# Minibinder substitutions against a putative Se/S carrier protein-like domain-containing protein from Eubacteriales

Target sequence: MRYKSKETGGEMSECLATMISGNYALAVVNELGREGYRFMVMPTPCRIARAGCGHCIRLPEEHIPVLRNKCNQLGYAISEIYRIVPENNRSRYVRIYPG

Starting binder: QRRLDLSPEERRARIEKYRPLFERESRIQDRVPGVTPEQMRQYREATEEIALSEDGEQFLRADLRDAEAMAQ

Structure prediction before any mutation:
């Protein structure tokens, strides 16, 4: 199930948060699932997989602080965060962390 | 880092080759309480797609090592 939230200003951006371990991503998503957040684990797109293939977490931009707090609590570092910018035939990724 | 262009037959052969690694990781992950079937399915689907990429075996073995370390 995908999350839904009301957007101030009428639009919601989604982001990808990369991690060095798929098992860290699974653990974080599981912990946040218990709190009612429905983030998705997916393969990191090749265009942003700078350190190689791996897993990332797809989540609403407004929930980035929630993800950061949980990762700090569990000791699992986020490598990078990208905003997904839709385009006609493909998405563009804009790195917002490290900023 | 690129996904390989594989035929459906080649995809199946690669997934079968790595099945022991998938199964070993799954046995470790089955001990983690509270993981929903949907979360597990999403994770496993992503892991299979990674297995079809360049250097996928290297990443699968590293991911398995991380799972083993987390279980200790």
């Amino acid at each position: 199930m995908r999350y839904k939230s009301k957007e101030t200003g009428g639009e919601m951006s989604e982001c990808l948060a990369t991690m060095i371990s798929g098992n860290y991503a699974l653990a974080v998503v599981n912990e946040l699932g218990r709190e009612g957040y429905r983030f998705m684990v997916m393969p990191t797109p090749c265009r942003i997989a700078r350190a190689g293939c791996g897993h990332c977490i797809r989540l609403p931009e407004e929930h980035i602080p929630v993800l950061r707090n949980k990762c700090n609590q569990l000791g699992y570092a986020i490598s990078e965060i990208y905003r997904i910018v839709p385009e006609n035939n493909r998405s563009r990724y804009v790195r917002i962390y490290p900023g | 880092q690129r996904r390989l262009d594989l035929s459906p037959e080649e995809r199946r052969a690669r997934i079968e080759k790595y099945r022991p690694l998938f199964e070993r990781e799954s046995r470790i992950q089955d001990r983690v309480p509270g993981v929903t079937p949907e979360q597990m399915r999403q994770y496993r689907e992503a892991t299979e797609e990674i297995a079809l990429s360049e250097d996928g075996e290297q990443f699968l073995r590293a991911d398995l090592r991380d799972a083993e370390a987390m279980a200790q």

Nothing here is measured in a lab: structures and outcomes alike are computational predictions.

## The binder's loops and flanking helices

The first mutant puts proline in place of Val35 of the binder and comes out behind the starting design, which remains the template. The valine, in the loop before helix 2, rests against the target's Asn30 and hydrogen-bonds to it through the backbone. The mutant has no reliable predicted placement. Proline restricts the backbone and lacks an amide hydrogen, and either feature might disturb this loop.

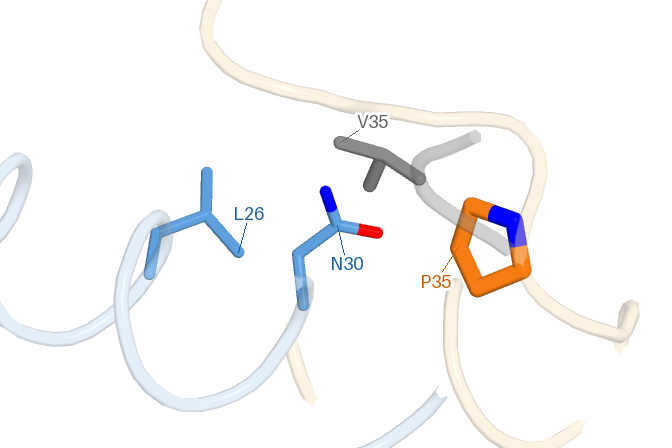
Proline in place of Val35, overlaid on the earlier pose near the target's Leu26 and Asn30, with the old side chain gray, the new one orange and target residues blue. Each close-up shows one of several predicted models, with close polar atoms joined by dashes; a bond that most other predictions lack is treated as absent in the text.

Methionine in place of Gln1, together with histidine in place of Glu25, is disfavored by the calculation. In the template, the N-terminal glutamine lies against the target's Gly52, and Glu25 on helix 1 hydrogen-bonds to the target's Asn23. The mutant's position on the target is uncertain, so neither substitution can be singled out.

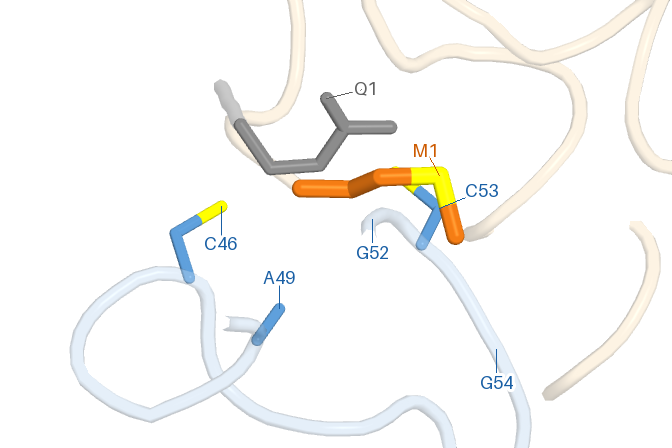
Methionine in place of Gln1, overlaid on the earlier pose near the target's Cys46, Gly52 and Cys53.

A mutant with valine in place of Ala46 and lysine in place of Asp66 is predicted to destabilize the complex. Ala46 on helix 2 sits against the target's Met42 and Pro43, while Asp66 on helix 3 hydrogen-bonds to the target's Ser21. No dependable pose emerges. A branched side chain may crowd the first site, and lysine cannot accept a hydrogen bond as aspartate does.

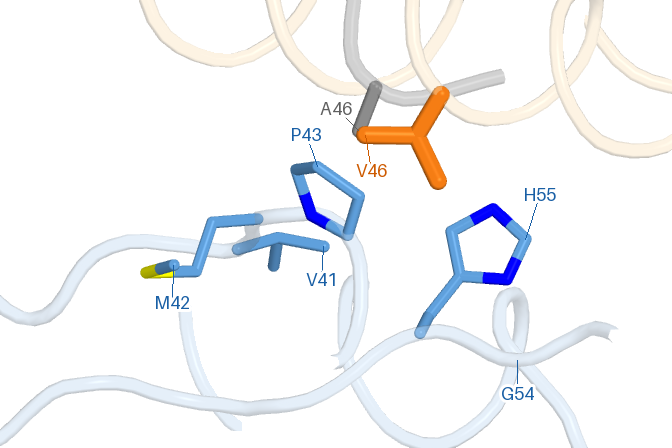
Valine in place of Ala46, beside the target's Met42 and Pro43.

## Helix 3 and the target's Ser21 to Tyr24

Lysine in place of Asp63 and phenylalanine in place of Asp66 are together expected to hurt. Asp63 hydrogen-bonds to the target's Asn23 and Gly22 backbone, next to the bond from Asp66 to the target's Ser21. Neither replacement offers a side-chain acceptor, which may be why the mutant cannot be placed with confidence. The starting design is still the template.

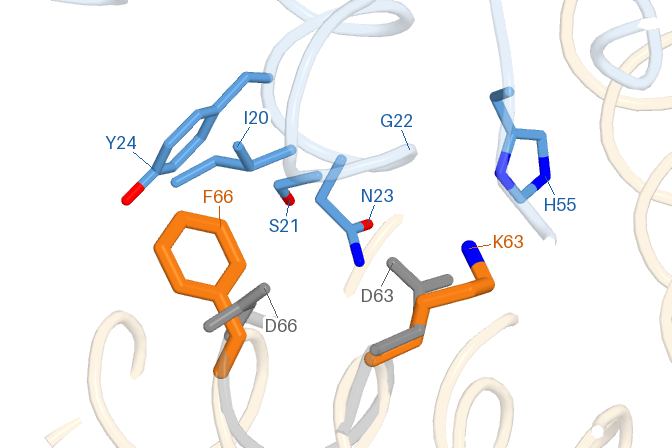
Lysine in place of Asp63 and phenylalanine in place of Asp66, overlaid on the earlier pose near the target's Ser21, Gly22 and Asn23.

With isoleucine in place of Val35 and tyrosine in place of Phe59, the binder comes out far ahead in the prediction and becomes the template. Ile35 loses the backbone bond to the target's Asn30 but still lies against that residue and reaches Leu26. On helix 3, Phe59 rests on the target's Cys53, whereas tyrosine covers Gly54 and His55 and hydrogen-bonds to the His55 side chain and the backbones of Gly22 and His55. The binder's Asp63 also gains a bond to the target's Ser21. The added hydroxyl plausibly anchors the ring, though the two substitutions share the credit.

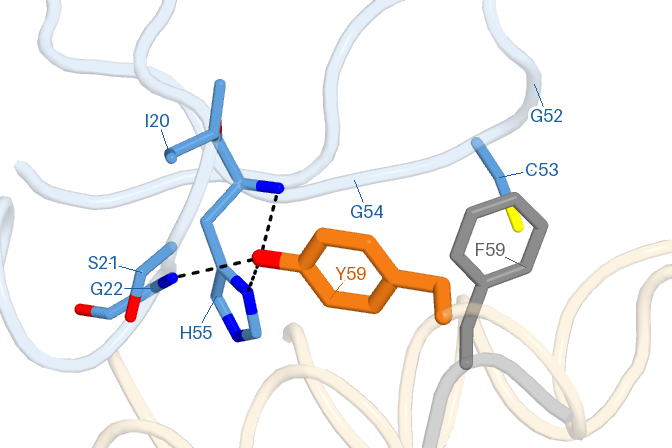
Tyrosine in place of Phe59, among the target's Gly22, Cys53, Gly54 and His55.

The calculation strongly disfavors alanine in place of Arg2 combined with glutamate in place of Asp63. Near the N-terminus, alanine only grazes the target's Cys46, which arginine leans on. Glutamate keeps the bonds to the target's Ser21, Gly22 and Asn23, but the binder's Tyr43 and Ala67 lose contacts with Asn23, and its Met70 leaves the target's Tyr76. The longer side chain may preserve its own bonds by displacing its neighbors.

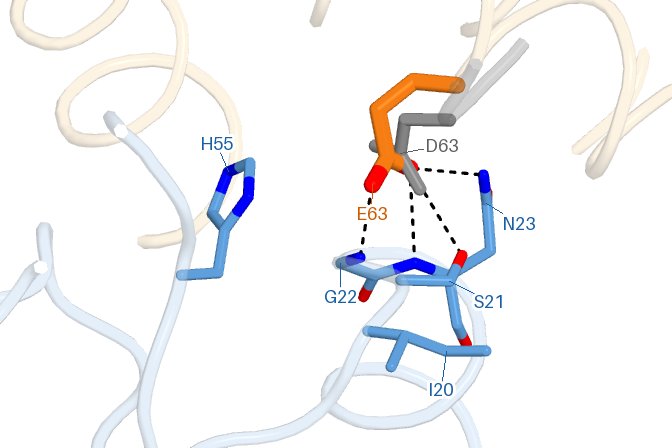
Glutamate in place of Asp63, facing the target's Ser21, Gly22 and Asn23.

Leucine in place of Ser53, paired with asparagine in place of Asp63, leaves the prediction essentially level, and the template is kept. Leucine, in the loop after helix 2, makes fuller contact with the target's Cys53 than serine does. Asparagine retains aspartate's hydrogen bonds, although the binder's Tyr43 loses its bond to the target's Asn23. Unless the two effects cancel, position 63 seems not to need a charge.

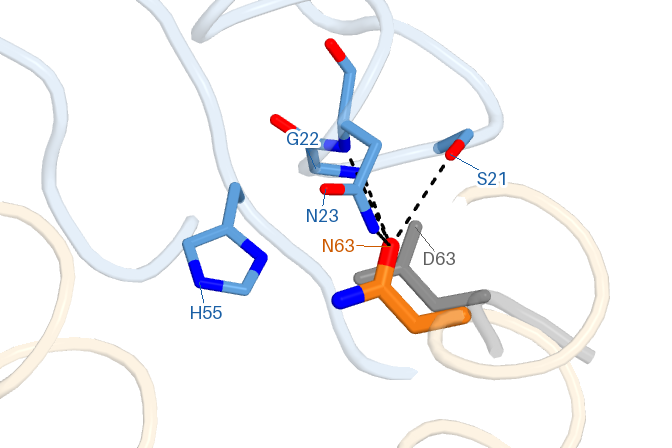
Asparagine in place of Asp63, facing the target's Ser21, Gly22 and Asn23.

The mutant carrying phenylalanine in place of Arg2 and threonine in place of Pro33 comes out behind. The aromatic ring makes little of arginine's contact with the target's Cys46. In the loop after helix 1, threonine keeps the backbone bond to the target's Asn30 and bonds to Arg34 through its side chain instead of its backbone. The binder's Tyr43 again loses its bond to the target's Asn23. Weaker packing or a looser loop could be responsible.

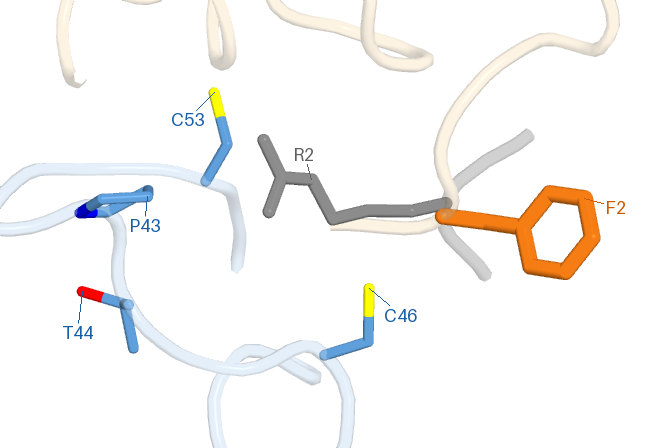
Phenylalanine in place of Arg2, near the target's Pro43, Cys46 and Cys53.

Proline in place of Glu54 plus glutamate in place of Asp66 is predicted to stabilize the complex, and both enter the template. Binder position 54 has no lasting target contact before or after, though proline might stiffen its loop. Glu66 lies against the target's Ser21 and Tyr24 as aspartate does, and adds a hydrogen bond to Tyr24. Its extra reach may suit this site.

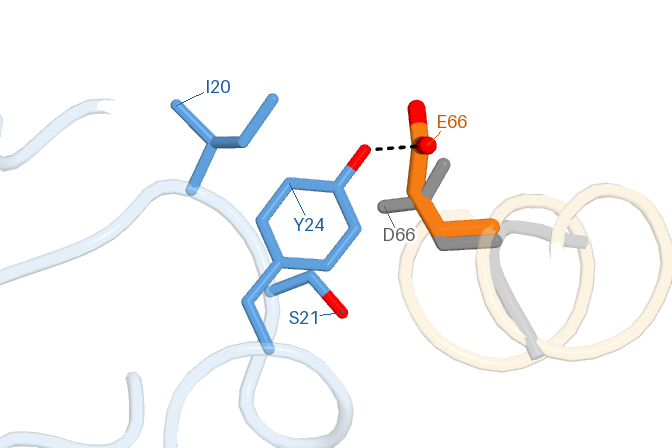
Glutamate in place of Asp66, beside the target's Ser21 and Tyr24.

## Between the target's His55 and Asn23

Serine in place of Thr47 is favored by the calculation and is carried forward. Both side chains hydrogen-bond from helix 2 to the target's His55, so the contacts do not explain the gain. Dropping the methyl group may simply let the hydroxyl fit more easily.

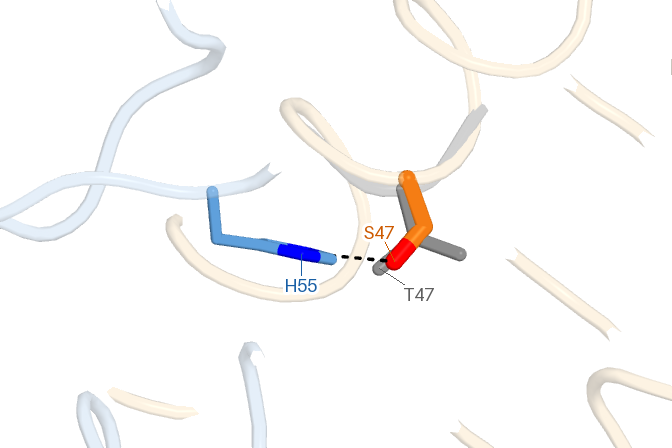
Serine in place of Thr47, next to the target's His55.

Aspartate in place of Glu25, along with tryptophan in place of Asp63, is expected to hurt badly. Both original residues hydrogen-bond to the target's Asn23, and the mutant finds no convincing pose. The shorter acid may fall short of its partner, while an indole is probably too bulky for the polar site at position 63.

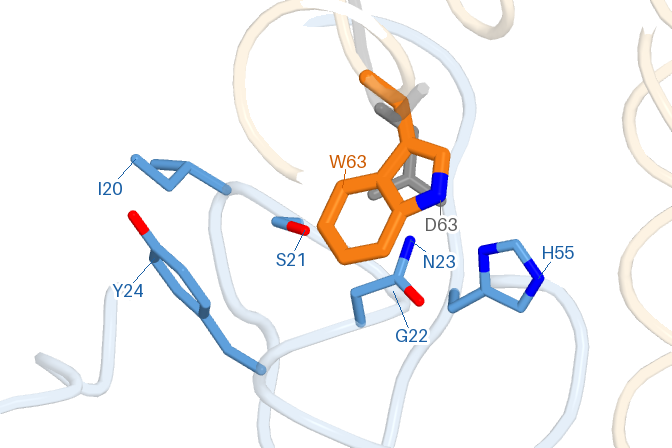
Tryptophan in place of Asp63, overlaid on the earlier pose near the target's Ser21, Gly22 and Asn23.

A mutant combining lysine in place of Gln29 with asparagine in place of Asp63 comes out ahead and takes over as the template. On helix 1, lysine preserves glutamine's bond to the target's Asn23 and its packing against Leu26. Asn63 holds the target's Gly22 and Asn23 but releases Ser21. The binder's Glu66 now bonds to Ser21 and Asn23, while its Glu25 and Tyr43 let go of Asn23. With bonds both gained and lost, and asparagine part of a level mutant earlier, the source of the benefit is unclear.

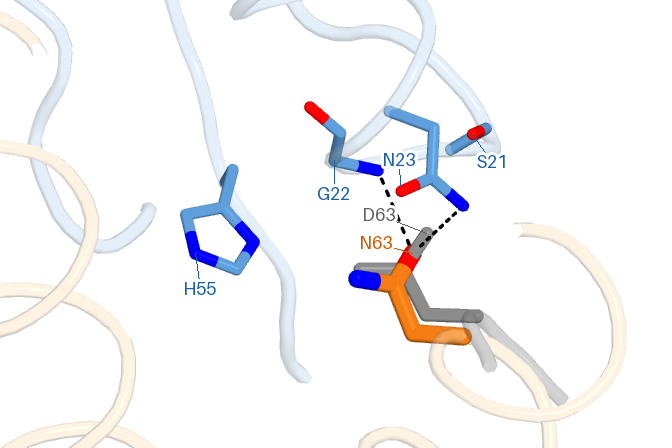
Asparagine in place of Asp63, near the target's Ser21, Gly22, Asn23 and His55.

Alanine in place of Gly34 with glutamine in place of Asn63 falls far behind in the prediction. The binder shifts, and glutamine meets the target's Pro43 and His55 instead of Gly22 and Asn23. Ala34 gains a backbone bond to the target's Asn30, which glycine only brushes, but the binder's Pro33 loses its bond to the target's Arg34. As with glutamate, position 63 may resist extra length, although losing the loop's flexible glycine could also matter.

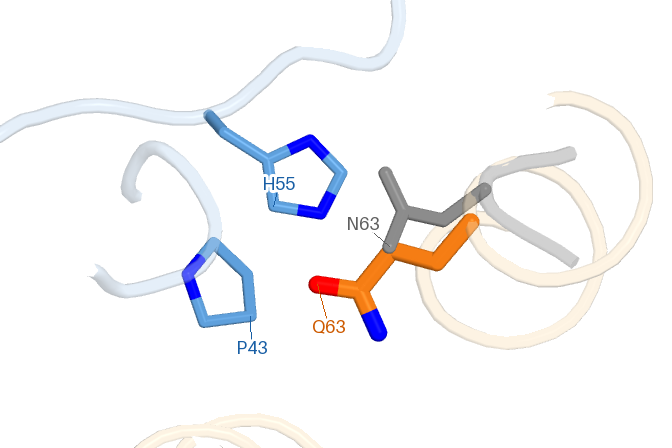
Glutamine in place of Asn63, with the old binder overlaid on the new pose near the target's Pro43 and His55.

Glutamine in place of Tyr59 is predicted to destabilize the complex substantially. Tyrosine covers the target's Cys53 to His55 and bonds to Gly22 and His55, whereas glutamine merely skims Ala51 to Gly54. The binder's Asn63 also loses its side-chain bond to the target's Asn23. This lone substitution suggests that polarity is not enough without the ring's reach and surface.

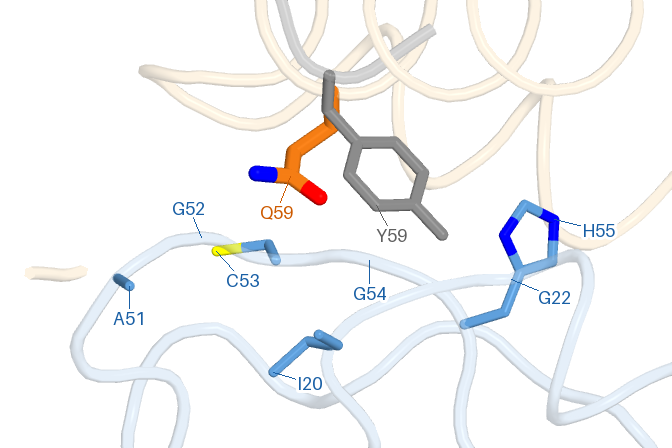
Glutamine in place of Tyr59, near the target's Gly22 and Ala51 to His55.

## Helix 2 and neighboring contacts

On its own, aspartate in place of Ala46 is heavily disfavored. Alanine's methyl group fits against the target's Met42 and Pro43, and the mutant has no trustworthy pose. A larger, charged group probably suits this close, nonpolar contact poorly.

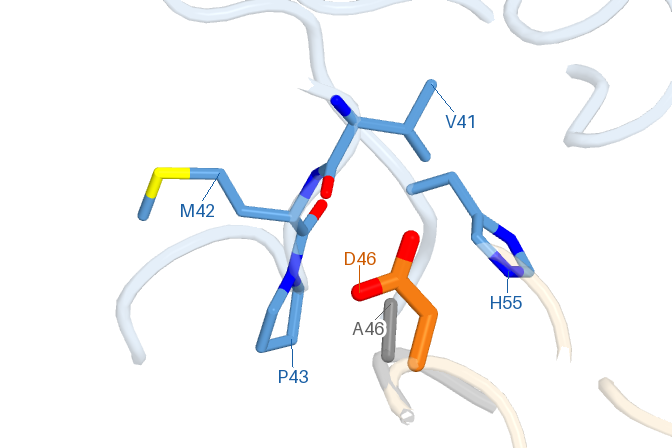
Aspartate in place of Ala46, overlaid on the earlier pose near the target's Met42 and Pro43.

Alanine in place of Ile35 and arginine in place of Asn63 put the binder far behind the template. Its placement becomes uncertain. Alanine is probably too short to replace isoleucine against the target's Leu26, and arginine too long to reproduce asparagine's bonds to the target's Gly22 and Asn23.

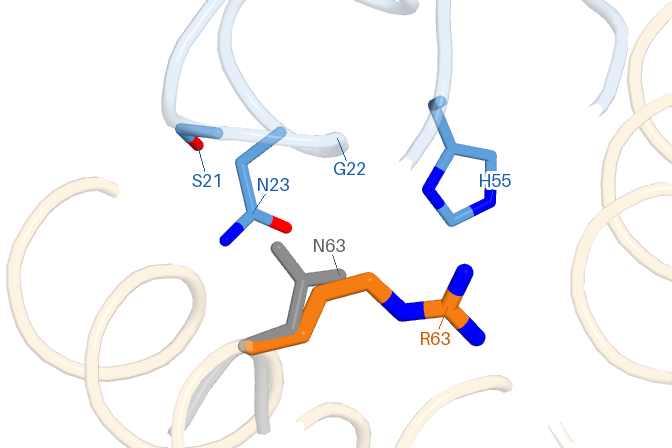
Arginine in place of Asn63, overlaid on the earlier pose near the target's Gly22 and Asn23.

Histidine in place of Ala46, joined by leucine in place of Glu49, is expected to hurt severely. Both original residues lie against the target's Pro43 from helix 2, and the prediction gives the mutant no firm position. Crowding at position 46 would fit the valine and aspartate results, but leucine's share is unknown.

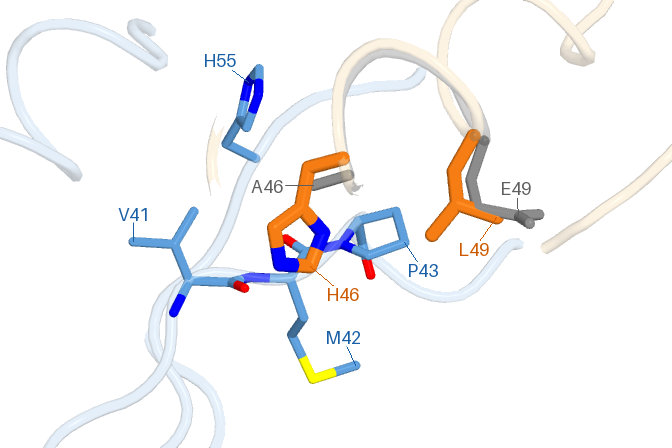
Histidine in place of Ala46 and leucine in place of Glu49, overlaid on the earlier pose near the target's Met42 and Pro43.

The calculation strongly disfavors asparagine in place of Arg3 together with threonine in place of Ile50. Arg3 leans on the target's Cys46, and Ile50 on helix 2 covers the target's Cys53 to His55. Neither replacement keeps a lasting contact. The pose moves, separating the binder's Ser53 and Asp55 from the target's Cys53 and breaking the binder Pro33 bond to the target's Arg34. Lost nonpolar bulk at position 50 is a plausible cause, though it is not isolated.

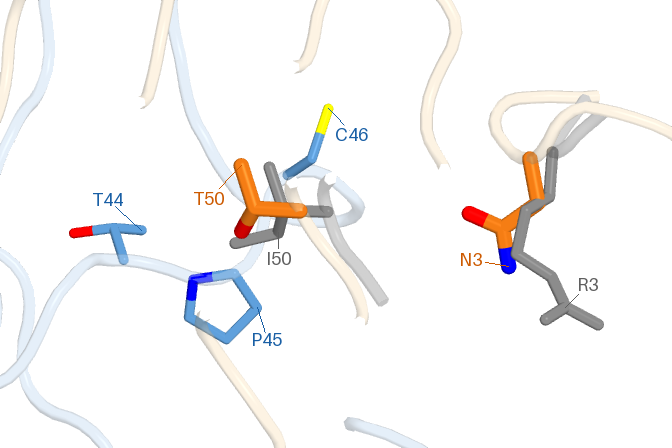
Threonine in place of Ile50 and asparagine in place of Arg3, with the old binder overlaid on the new pose near the target's Thr44, Pro45 and Cys46.

## The whole interface

The best design carries Lys29, Ile35, Ser47, Pro54, Tyr59, Asn63 and Glu66. It comes out far ahead of the start, with a confidently predicted interface.

Final binder: QRRLDLSPEERRARIEKYRPLFERESRIKDRVPGITPEQMRQYREASEEIALSPDGEQYLRANLREAEAMAQ

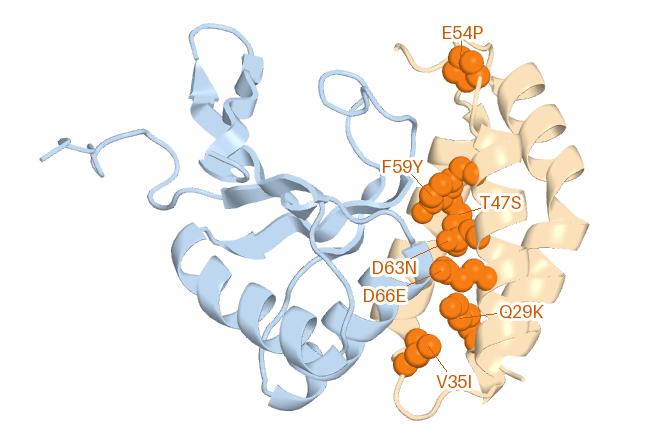
The final complex, with the target pale blue, the binder pale orange and side chains that differ from the start shown as orange spheres.

Around the target's Gly22 and His55, the predictions favor tyrosine at binder position 59, supplying both a ring and a hydroxyl, with serine at 47 bonding to His55. Along the target's Ser21 to Tyr24, they favor a short polar residue at 63, asparagine or aspartate, supported by glutamate at 66 and lysine at 29. For nonpolar packing, they favor alanine at 46 against the target's Met42 and Pro43, isoleucine at 50 over Cys53 to His55, and isoleucine at 35 against Leu26.

The predictions disfavor glutamine at 59, proline at 35 and aspartate at 46. Other enlargements at 46, longer side chains at 63 and smaller ones at 35 or 50 are also best avoided, although that evidence comes from paired substitutions.